# An antibody Fv against a DUF3240 domain-containing protein

The binder covers one side of a helix, the loop after it and part of a second helix on a DUF3240 domain-containing protein from Pseudomonadota. All structures and outcomes here are computed predictions, untested by experiment.

Target: MNQSLLTLICPPSLERPISTWLLEHEKISGFTTKQAYGHGSKPDTLDLIEQVEGRKKQIVFQIHVTSEIAEVIINDLKKDFKGTDIHYWLVPVIAAGQLDQL

Starting Fv: VH: QVQLKESGPGLVAPSQSLSITCTVSGFPVSRLTVNWIRQPPGKGLEWLGMIWHDGETDYNSALKSRLSITKDNSKSQVFLKMNSLQTDDTARYYCARLPRKYQGYMKKSYWGQGTLVTVSA VL: DIQMTQTTSSLSASLGDRVTISCRASHDIDDYVNWYQQKPDGTLKLLIYYSDDLGSGVPSRFSGSGSGTDYSLTISNLEQEDVATYFCQQNYSLPYTFGGGTKLEIK

Here is the predicted structure of the unmutated complex.
Amino acid sequence: MNQSLLTLICPPSLERPISTWLLEHEKISGFTTKQAYGHGSKPDTLDLIEQVEGRKKQIVFQIHVTSEIAEVIINDLKKDFKGTDIHYWLVPVIAAGQLDQL
Amino acid sequence: QVQLKESGPGLVAPSQSLSITCTVSGFPVSRLTVNWIRQPPGKGLEWLGMIWHDGETDYNSALKSRLSITKDNSKSQVFLKMNSLQTDDTARYYCARLPRKYQGYMKKSYWGQGTLVTVSA
Amino acid sequence: DIQMTQTTSSLSASLGDRVTISCRASHDIDDYVNWYQQKPDGTLKLLIYYSDDLGSGVPSRFSGSGSGTDYSLTISNLEQEDVATYFCQQNYSLPYTFGGGTKLEIK
């Protein structure tokens, strides 16, 4: 009923683990990824090129699910990816749809 | 219900190539990582390699020069090819979905029944 | 490559017994160990994953333990259906590797 957008932010090294994790999770129908740069990262988390540029490469996952499923996903992530450099937030979605199902 | 089923040639001559098909049902193969494992008669299990959801592969380095894993998402099939067969390649070959690091929600593996391949003159 | 060693290749026990099967890794594998049961017909089933987590539908008489390089599978209250070969497998790093197997028989 209630829809949510779950956003995950991770370093590039976690892109494949998280993508594979999401794809094989039976409660998740799909997600979108995009590349981004995070600003304000600590220098000790930057590789040599990132230190020169002053920003950190990151991967953004956007997962549109029901709020109930989002809660399940977050709990599963906390268990499976404990201690990793993943940030997340959850945003309510007012409306969503597909134009080819009209 | 995820199900995997191997289909192979049974008997192959030495120096020939092996081709085995793993047919996947109950879940899209485009979203799976599929592993290949073999077991020589009376012996243990040997991991051969895997194909990721995006088609990238990882192989056991001992066999890498002879192995090729590919897939066809539209047919829900994964293919194992092994070149230059020898008699010690005689084994039961399995396709399987195995637990990976970072997959605590996956409390099951799914194994095919295995297909016996005999390499004999 | 990480070597997985099961020093006991076969084991004989009585119904109702408690048996323990050992597995040793050549490197610390941080609990990334799975245990599989292979029935005589060759079918394989996950019993334990991540060292001590019970697989779906697996009886609670199966349990896993260990850390670092030393891991074990315990079967309490042994039943006839437990006649099988048991394999440990590490999924810490590629290539995935299996122990040599321990064949369990009932006296």

Binder residues carry H: (heavy) or L: (light) and are numbered sequentially along each chain; target residues have no prefix.

## Trial 1

Leucine goes in place of H:Tyr105, a CDR-H3 residue resting against Trp21, His25 and Asp76. Predicted affinity is essentially unchanged, and the starting design stays. Leucine keeps His25 and Asp76 but loses Trp21, so partial coverage seems sufficient at this stage.

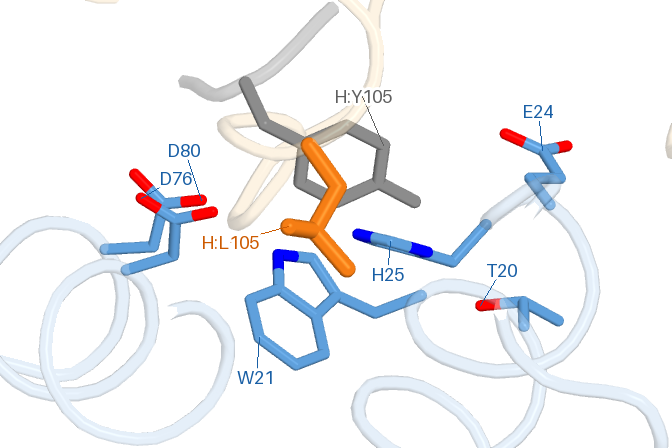
Leucine in place of H:Tyr105 near Trp21, His25 and Asp76, with the old side chain gray, the new one orange and target residues blue. Throughout, dashed lines are the polar contacts of just the one model drawn; the text goes by what most predictions agree on, which may be fewer bonds.

## Trial 2

CDR-H3 takes arginine in place of H:Gly104, which grazes Asp80, and leucine in place of H:Met106, which lies against Glu24. The result is a better predicted binder and becomes the best design so far.

H:Arg104 packs against Asp80 and hydrogen-bonds to it through its backbone, while H:Leu106 has no stable contact. A firmer hold on the second helix may outweigh lost contacts, including the H:Arg97 salt bridge to Glu24, but neither substitution can be credited alone.

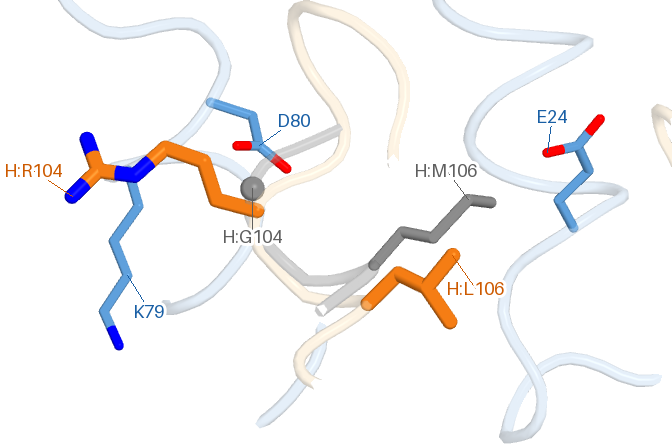
Arginine in place of H:Gly104 and leucine in place of H:Met106, with Glu24, Lys79 and Asp80.

## Trial 3

Asparagine goes in place of both H:Thr33, which hydrogen-bonds to Glu24 from CDR-H1, and L:Asp53, a CDR-L2 residue without steady target contact. The pair is predicted to impair binding and is dropped.

H:Asn33 bonds to Thr20 instead, and L:Asn53 remains uninvolved. H:Arg97 and H:Tyr105 lose bonds to the backbone of Glu24 and Trp21, respectively, which may contribute.

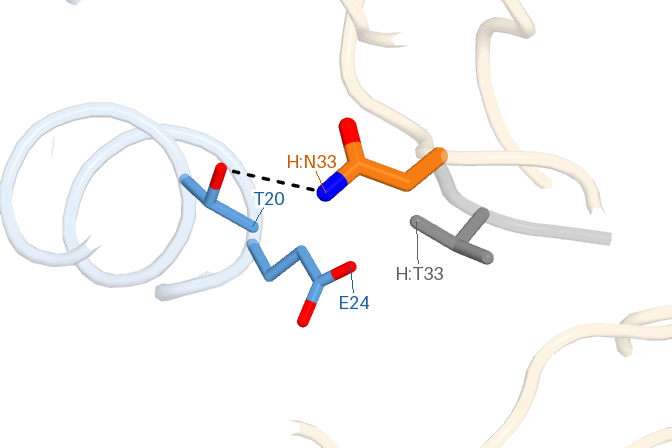
Asparagine in place of H:Thr33, with Thr20 and Glu24.

## Trial 4

This trial puts isoleucine in place of H:Tyr105. In the best design so far, the tyrosine hydrogen-bonds to the backbone of Trp21 and His25 and packs against both, along with Glu24 and Asp76. Predicted affinity decreases, so tyrosine stays.

Isoleucine contacts only the second helix, at Asp76, Lys79 and Asp80. Shorter and without a hydroxyl, it apparently cannot span the two helices as tyrosine now does.

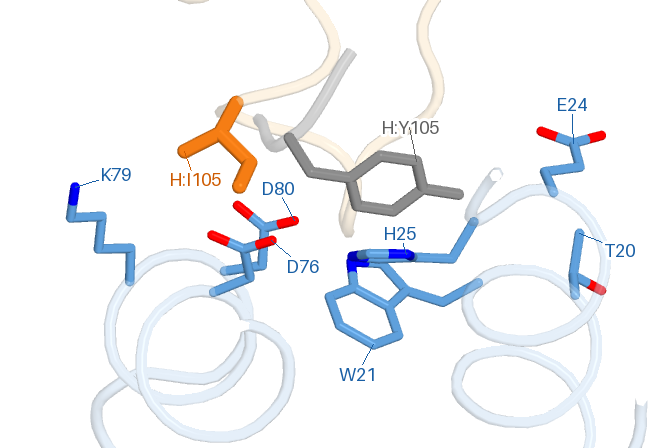
Isoleucine in place of H:Tyr105, with Trp21, His25, Asp76, Lys79 and Asp80.

## Trial 5

Asparagine in place of H:Thr33 is paired with leucine in place of H:Arg100 in CDR-H3. The old residues meet Glu24 through hydrogen bonds and a salt bridge, respectively. Predicted binding is about the same, and neither is kept.

Both new residues turn to Thr20, asparagine bonding and leucine packing. H:Arg97 regains its salt bridge to Glu24, possibly compensating.

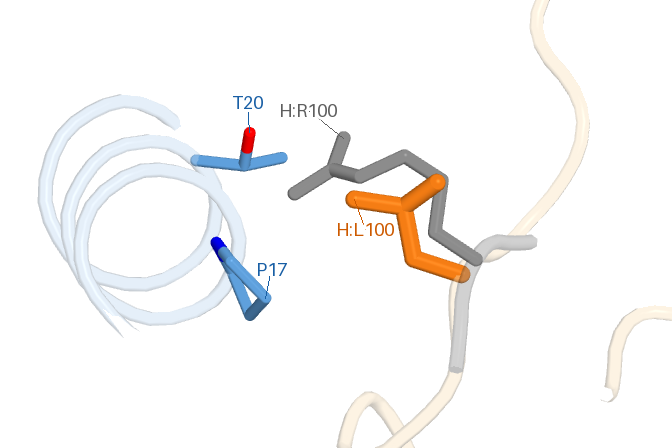
Leucine in place of H:Arg100 near Pro17 and Thr20, with the old binder overlaid on the new pose.

## Trial 6

Asparagine in place of H:Thr33, a Glu24 partner, now accompanies lysine in place of H:Tyr105, which spans Trp21, His25 and Asp76. This variant is predicted to bind worse and is set aside.

H:Asn33 again bonds to Thr20. H:Lys105 gives up the ring's contacts and sits near the likewise positive Lys79. Repulsion is plausible, though its share of the loss is not isolated.

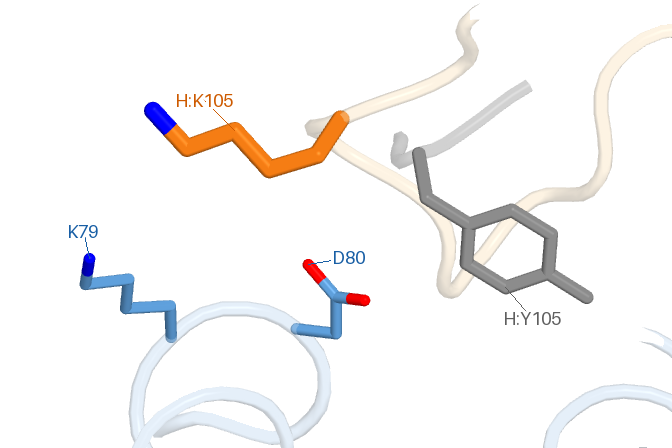
Lysine in place of H:Tyr105 near Lys79 and Asp80, with the old binder overlaid on the new pose.

## Trial 7

Leucine goes in place of H:Arg100, which pairs with Glu24, and tryptophan in place of L:Tyr96, a CDR-L3 residue with no consistent target contact. Predicted affinity holds level, and the best design so far stands.

Leucine only brushes Thr20 and Glu24, and tryptophan finds no steady partner. The contacts do not explain why losing the salt bridge is tolerated.

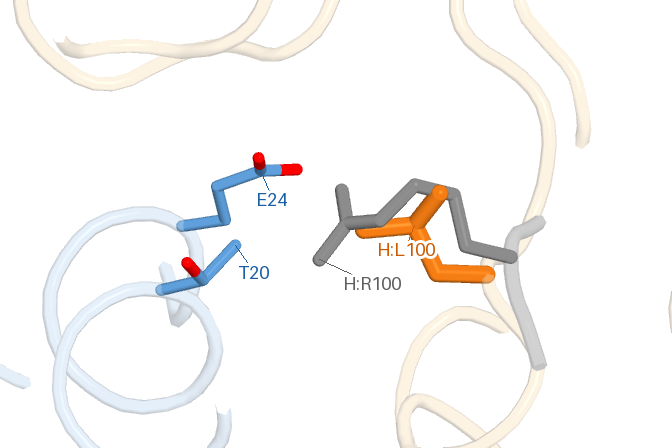
Leucine in place of H:Arg100, with Thr20 and Glu24.

## Trial 8

CDR-H2 receives glutamine in place of H:Glu56, which forms a salt bridge with Arg16. Predicted affinity increases, and this becomes the best design so far.

Glutamine makes only glancing contact with Arg16, while H:Arg31 gains a hydrogen bond to the Ser29 backbone. With H:Asp54 available to pair with Arg16, a second acid may be unnecessary. Removing a negative charge may also suit this acidic surface.

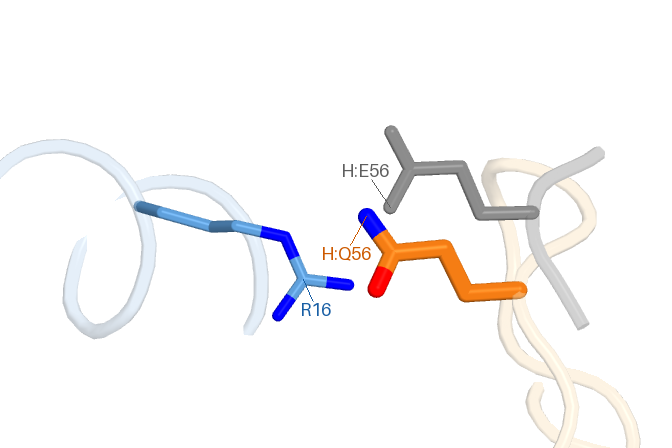
Glutamine in place of H:Glu56, with Arg16.

## Trial 9

Asparagine goes in place of H:Lys101, a CDR-H3 residue that just reaches Asp80. The variant is a poorer predicted binder, so lysine stays.

Asparagine has no stable contact, and the H:Arg31 bond to Ser29 disappears. Lysine may help through longer-range attraction to the target's acids, which needs little direct contact.

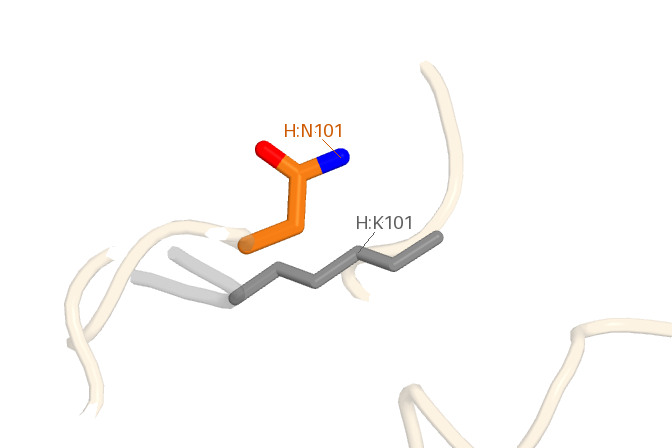
Asparagine in place of H:Lys101, with no target residue close enough to draw.

## Trial 10

Here glutamine stands in place of H:Arg100, the salt-bridge partner of Glu24. Predicted affinity decreases sharply, and the substitution is discarded.

Glutamine still hydrogen-bonds to Glu24, but H:Gln103 loses its backbone bond to Asp80 and H:Arg104 leaves Lys79. Since leucine was tolerated in earlier paired trials, lost charge alone is an incomplete explanation; the loop's loosened hold on the second helix may matter too.

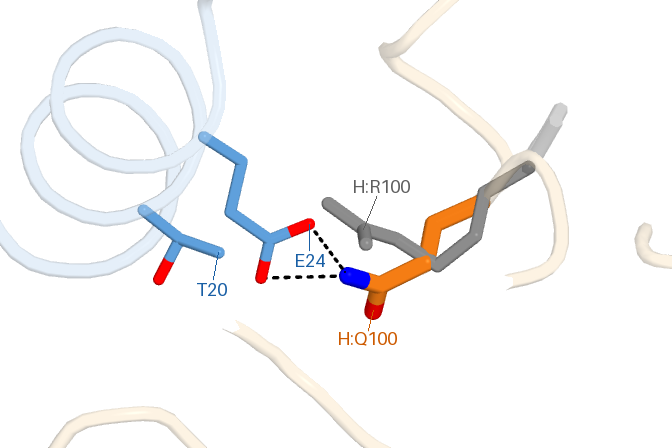
Glutamine in place of H:Arg100, with Thr20 and Glu24.

## Trial 11

CDR-H3 takes asparagine in place of H:Tyr102, which rests on Asp80, and phenylalanine in place of H:Tyr105, which bonds to the backbone of Trp21 and His25. Predicted binding hardly changes, and both tyrosines stay.

H:Asn102 skims Trp21 and Asp80. H:Phe105 preserves the ring's packing without those hydrogen bonds. Bonds to Ser29, Asp80 and Glu26 also vanish elsewhere, leaving the even result unexplained.

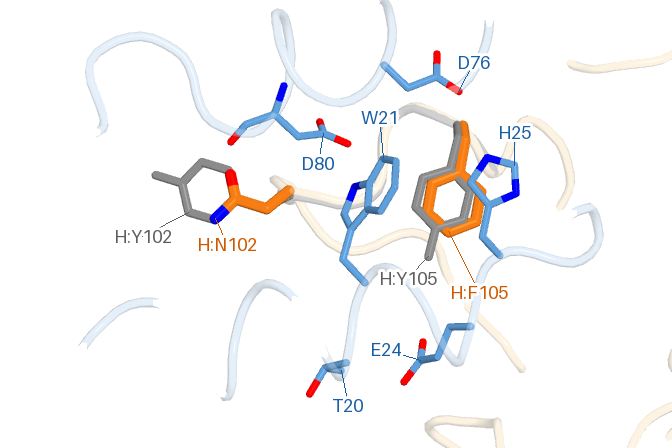
Asparagine in place of H:Tyr102 and phenylalanine in place of H:Tyr105, with Trp21, Glu24, His25, Asp76 and Asp80.

## Trial 12

Phenylalanine in place of H:Tyr105, which packs between the helices and bonds to Trp21 and His25, is now tried alone. It is predicted to bind worse and is not kept.

The ring's packing survives, but its hydrogen bonds go, and H:Tyr102 and H:Gln103 lose contacts with Asp80. The hydroxyl probably helps seat the loop, although trial 11 suggests that its value depends on position 102.

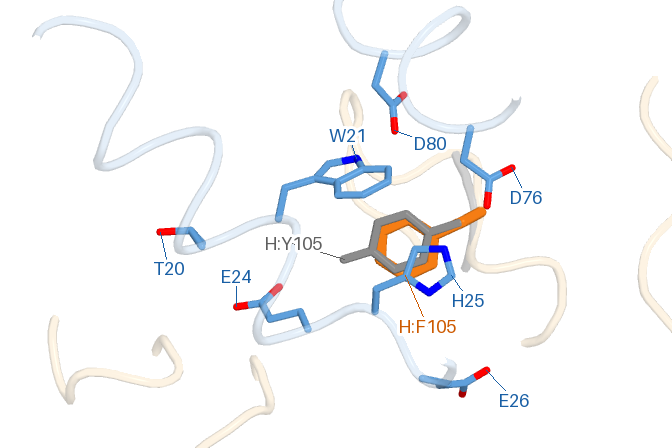
Phenylalanine in place of H:Tyr105, with Trp21, Glu24, His25 and Asp76.

## Trial 13

CDR-H1 receives tryptophan in place of H:Arg31, which lies against Leu23 and hydrogen-bonds to the backbone of Leu23, Ile28 and Ser29. The variant is a far poorer predicted binder, and arginine stays.

The model gives no reliable pose, so new contacts cannot be assigned. Arginine's flexible, donor-rich side chain suits the backbone carbonyls where a helix ends, and a rigid indole probably cannot replace it.

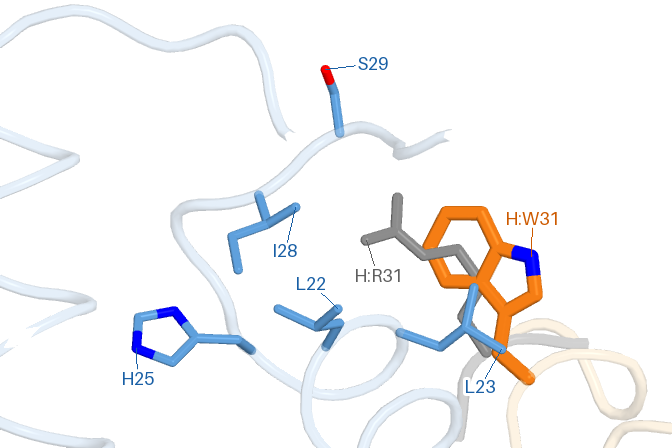
Tryptophan in place of H:Arg31, with Leu23, Ile28 and Ser29.

## Trial 14

Phenylalanine goes in place of H:Arg100, which is salt-bridged to Glu24. This is predicted to impair binding greatly and is dropped.

The ring settles against Pro17 and Thr20. Meanwhile H:Arg31 loses Ser29, H:His53 loses its bond to Thr20, and H:Arg97 loses its salt bridge to Glu26. Accommodating the ring may shift the binder enough to disturb these polar contacts.

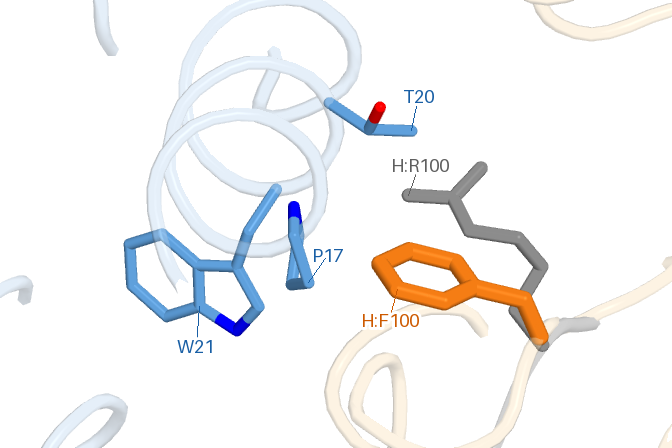
Phenylalanine in place of H:Arg100 near Pro17, Thr20 and Trp21, with the old binder overlaid on the new pose.

## Trial 15

CDR-H3 takes tyrosine in place of H:Arg97 and phenylalanine in place of H:Tyr110. The arginine bonds to the Glu24 backbone and salt-bridges Glu26, which also hydrogen-bonds to H:Tyr110. The variant is predicted to bind much worse, and neither substitution is kept.

H:Tyr97 packs against and bonds to Glu24, while H:Phe110 has no steady contact. Glu26 thus loses both polar partners, a likely cost that cannot be divided between the substitutions.

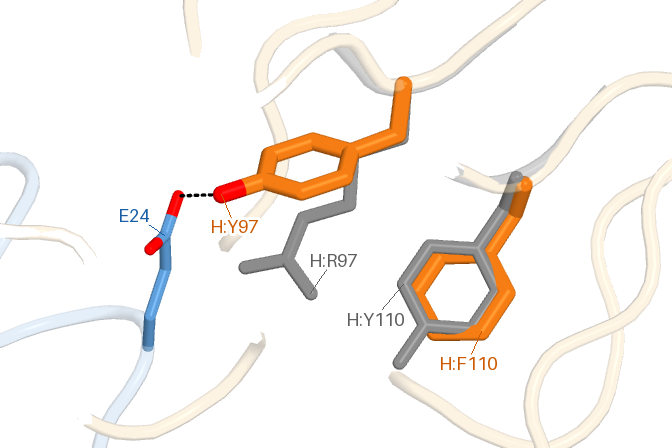
Tyrosine in place of H:Arg97 and phenylalanine in place of H:Tyr110, with Glu24 and the old binder overlaid on the new pose.

## What the predictions favor

The best design overall comes from trial 8 and carries H:Gln56, H:Arg104 and H:Leu106. It is predicted to bind far better than the start, with moderate confidence in the modelled interface.

Final Fv: VH: QVQLKESGPGLVAPSQSLSITCTVSGFPVSRLTVNWIRQPPGKGLEWLGMIWHDGQTDYNSALKSRLSITKDNSKSQVFLKMNSLQTDDTARYYCARLPRKYQRYLKKSYWGQGTLVTVSA VL: DIQMTQTTSSLSASLGDRVTISCRASHDIDDYVNWYQQKPDGTLKLLIYYSDDLGSGVPSRFSGSGSGTDYSLTISNLEQEDVATYFCQQNYSLPYTFGGGTKLEIK

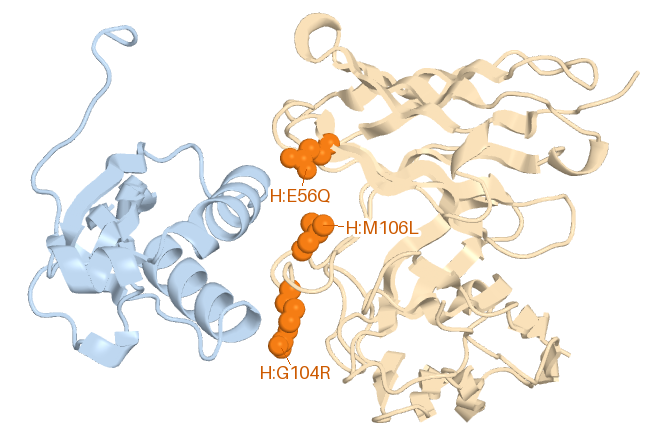
The final complex, with the target pale blue, the binder pale orange and side chains that differ from the start as orange spheres.

The predictions favor a heavy-chain surface rich in positive charge and hydrogen-bond donors. H:Arg31 engages the backbone from Leu23 to Ser29. H:Thr33, H:Arg100 and H:Gln103 meet Glu24, while H:Arg97 and H:Tyr110 hold Glu26. H:Trp52 and H:His53 cover Thr20, and H:Asp54 pairs with Arg16, where neutral glutamine at H:56 is preferred to another acid.

Toward the second helix, the predictions favor tyrosine's ring and hydroxyl at H:105, lysine at H:101, and arginine at H:104 together with leucine at H:106. They argue against aromatic replacements for H:Arg31 or H:Arg100, glutamine at H:100, isoleucine or lysine at H:105, and stripping Glu26 of its polar partners.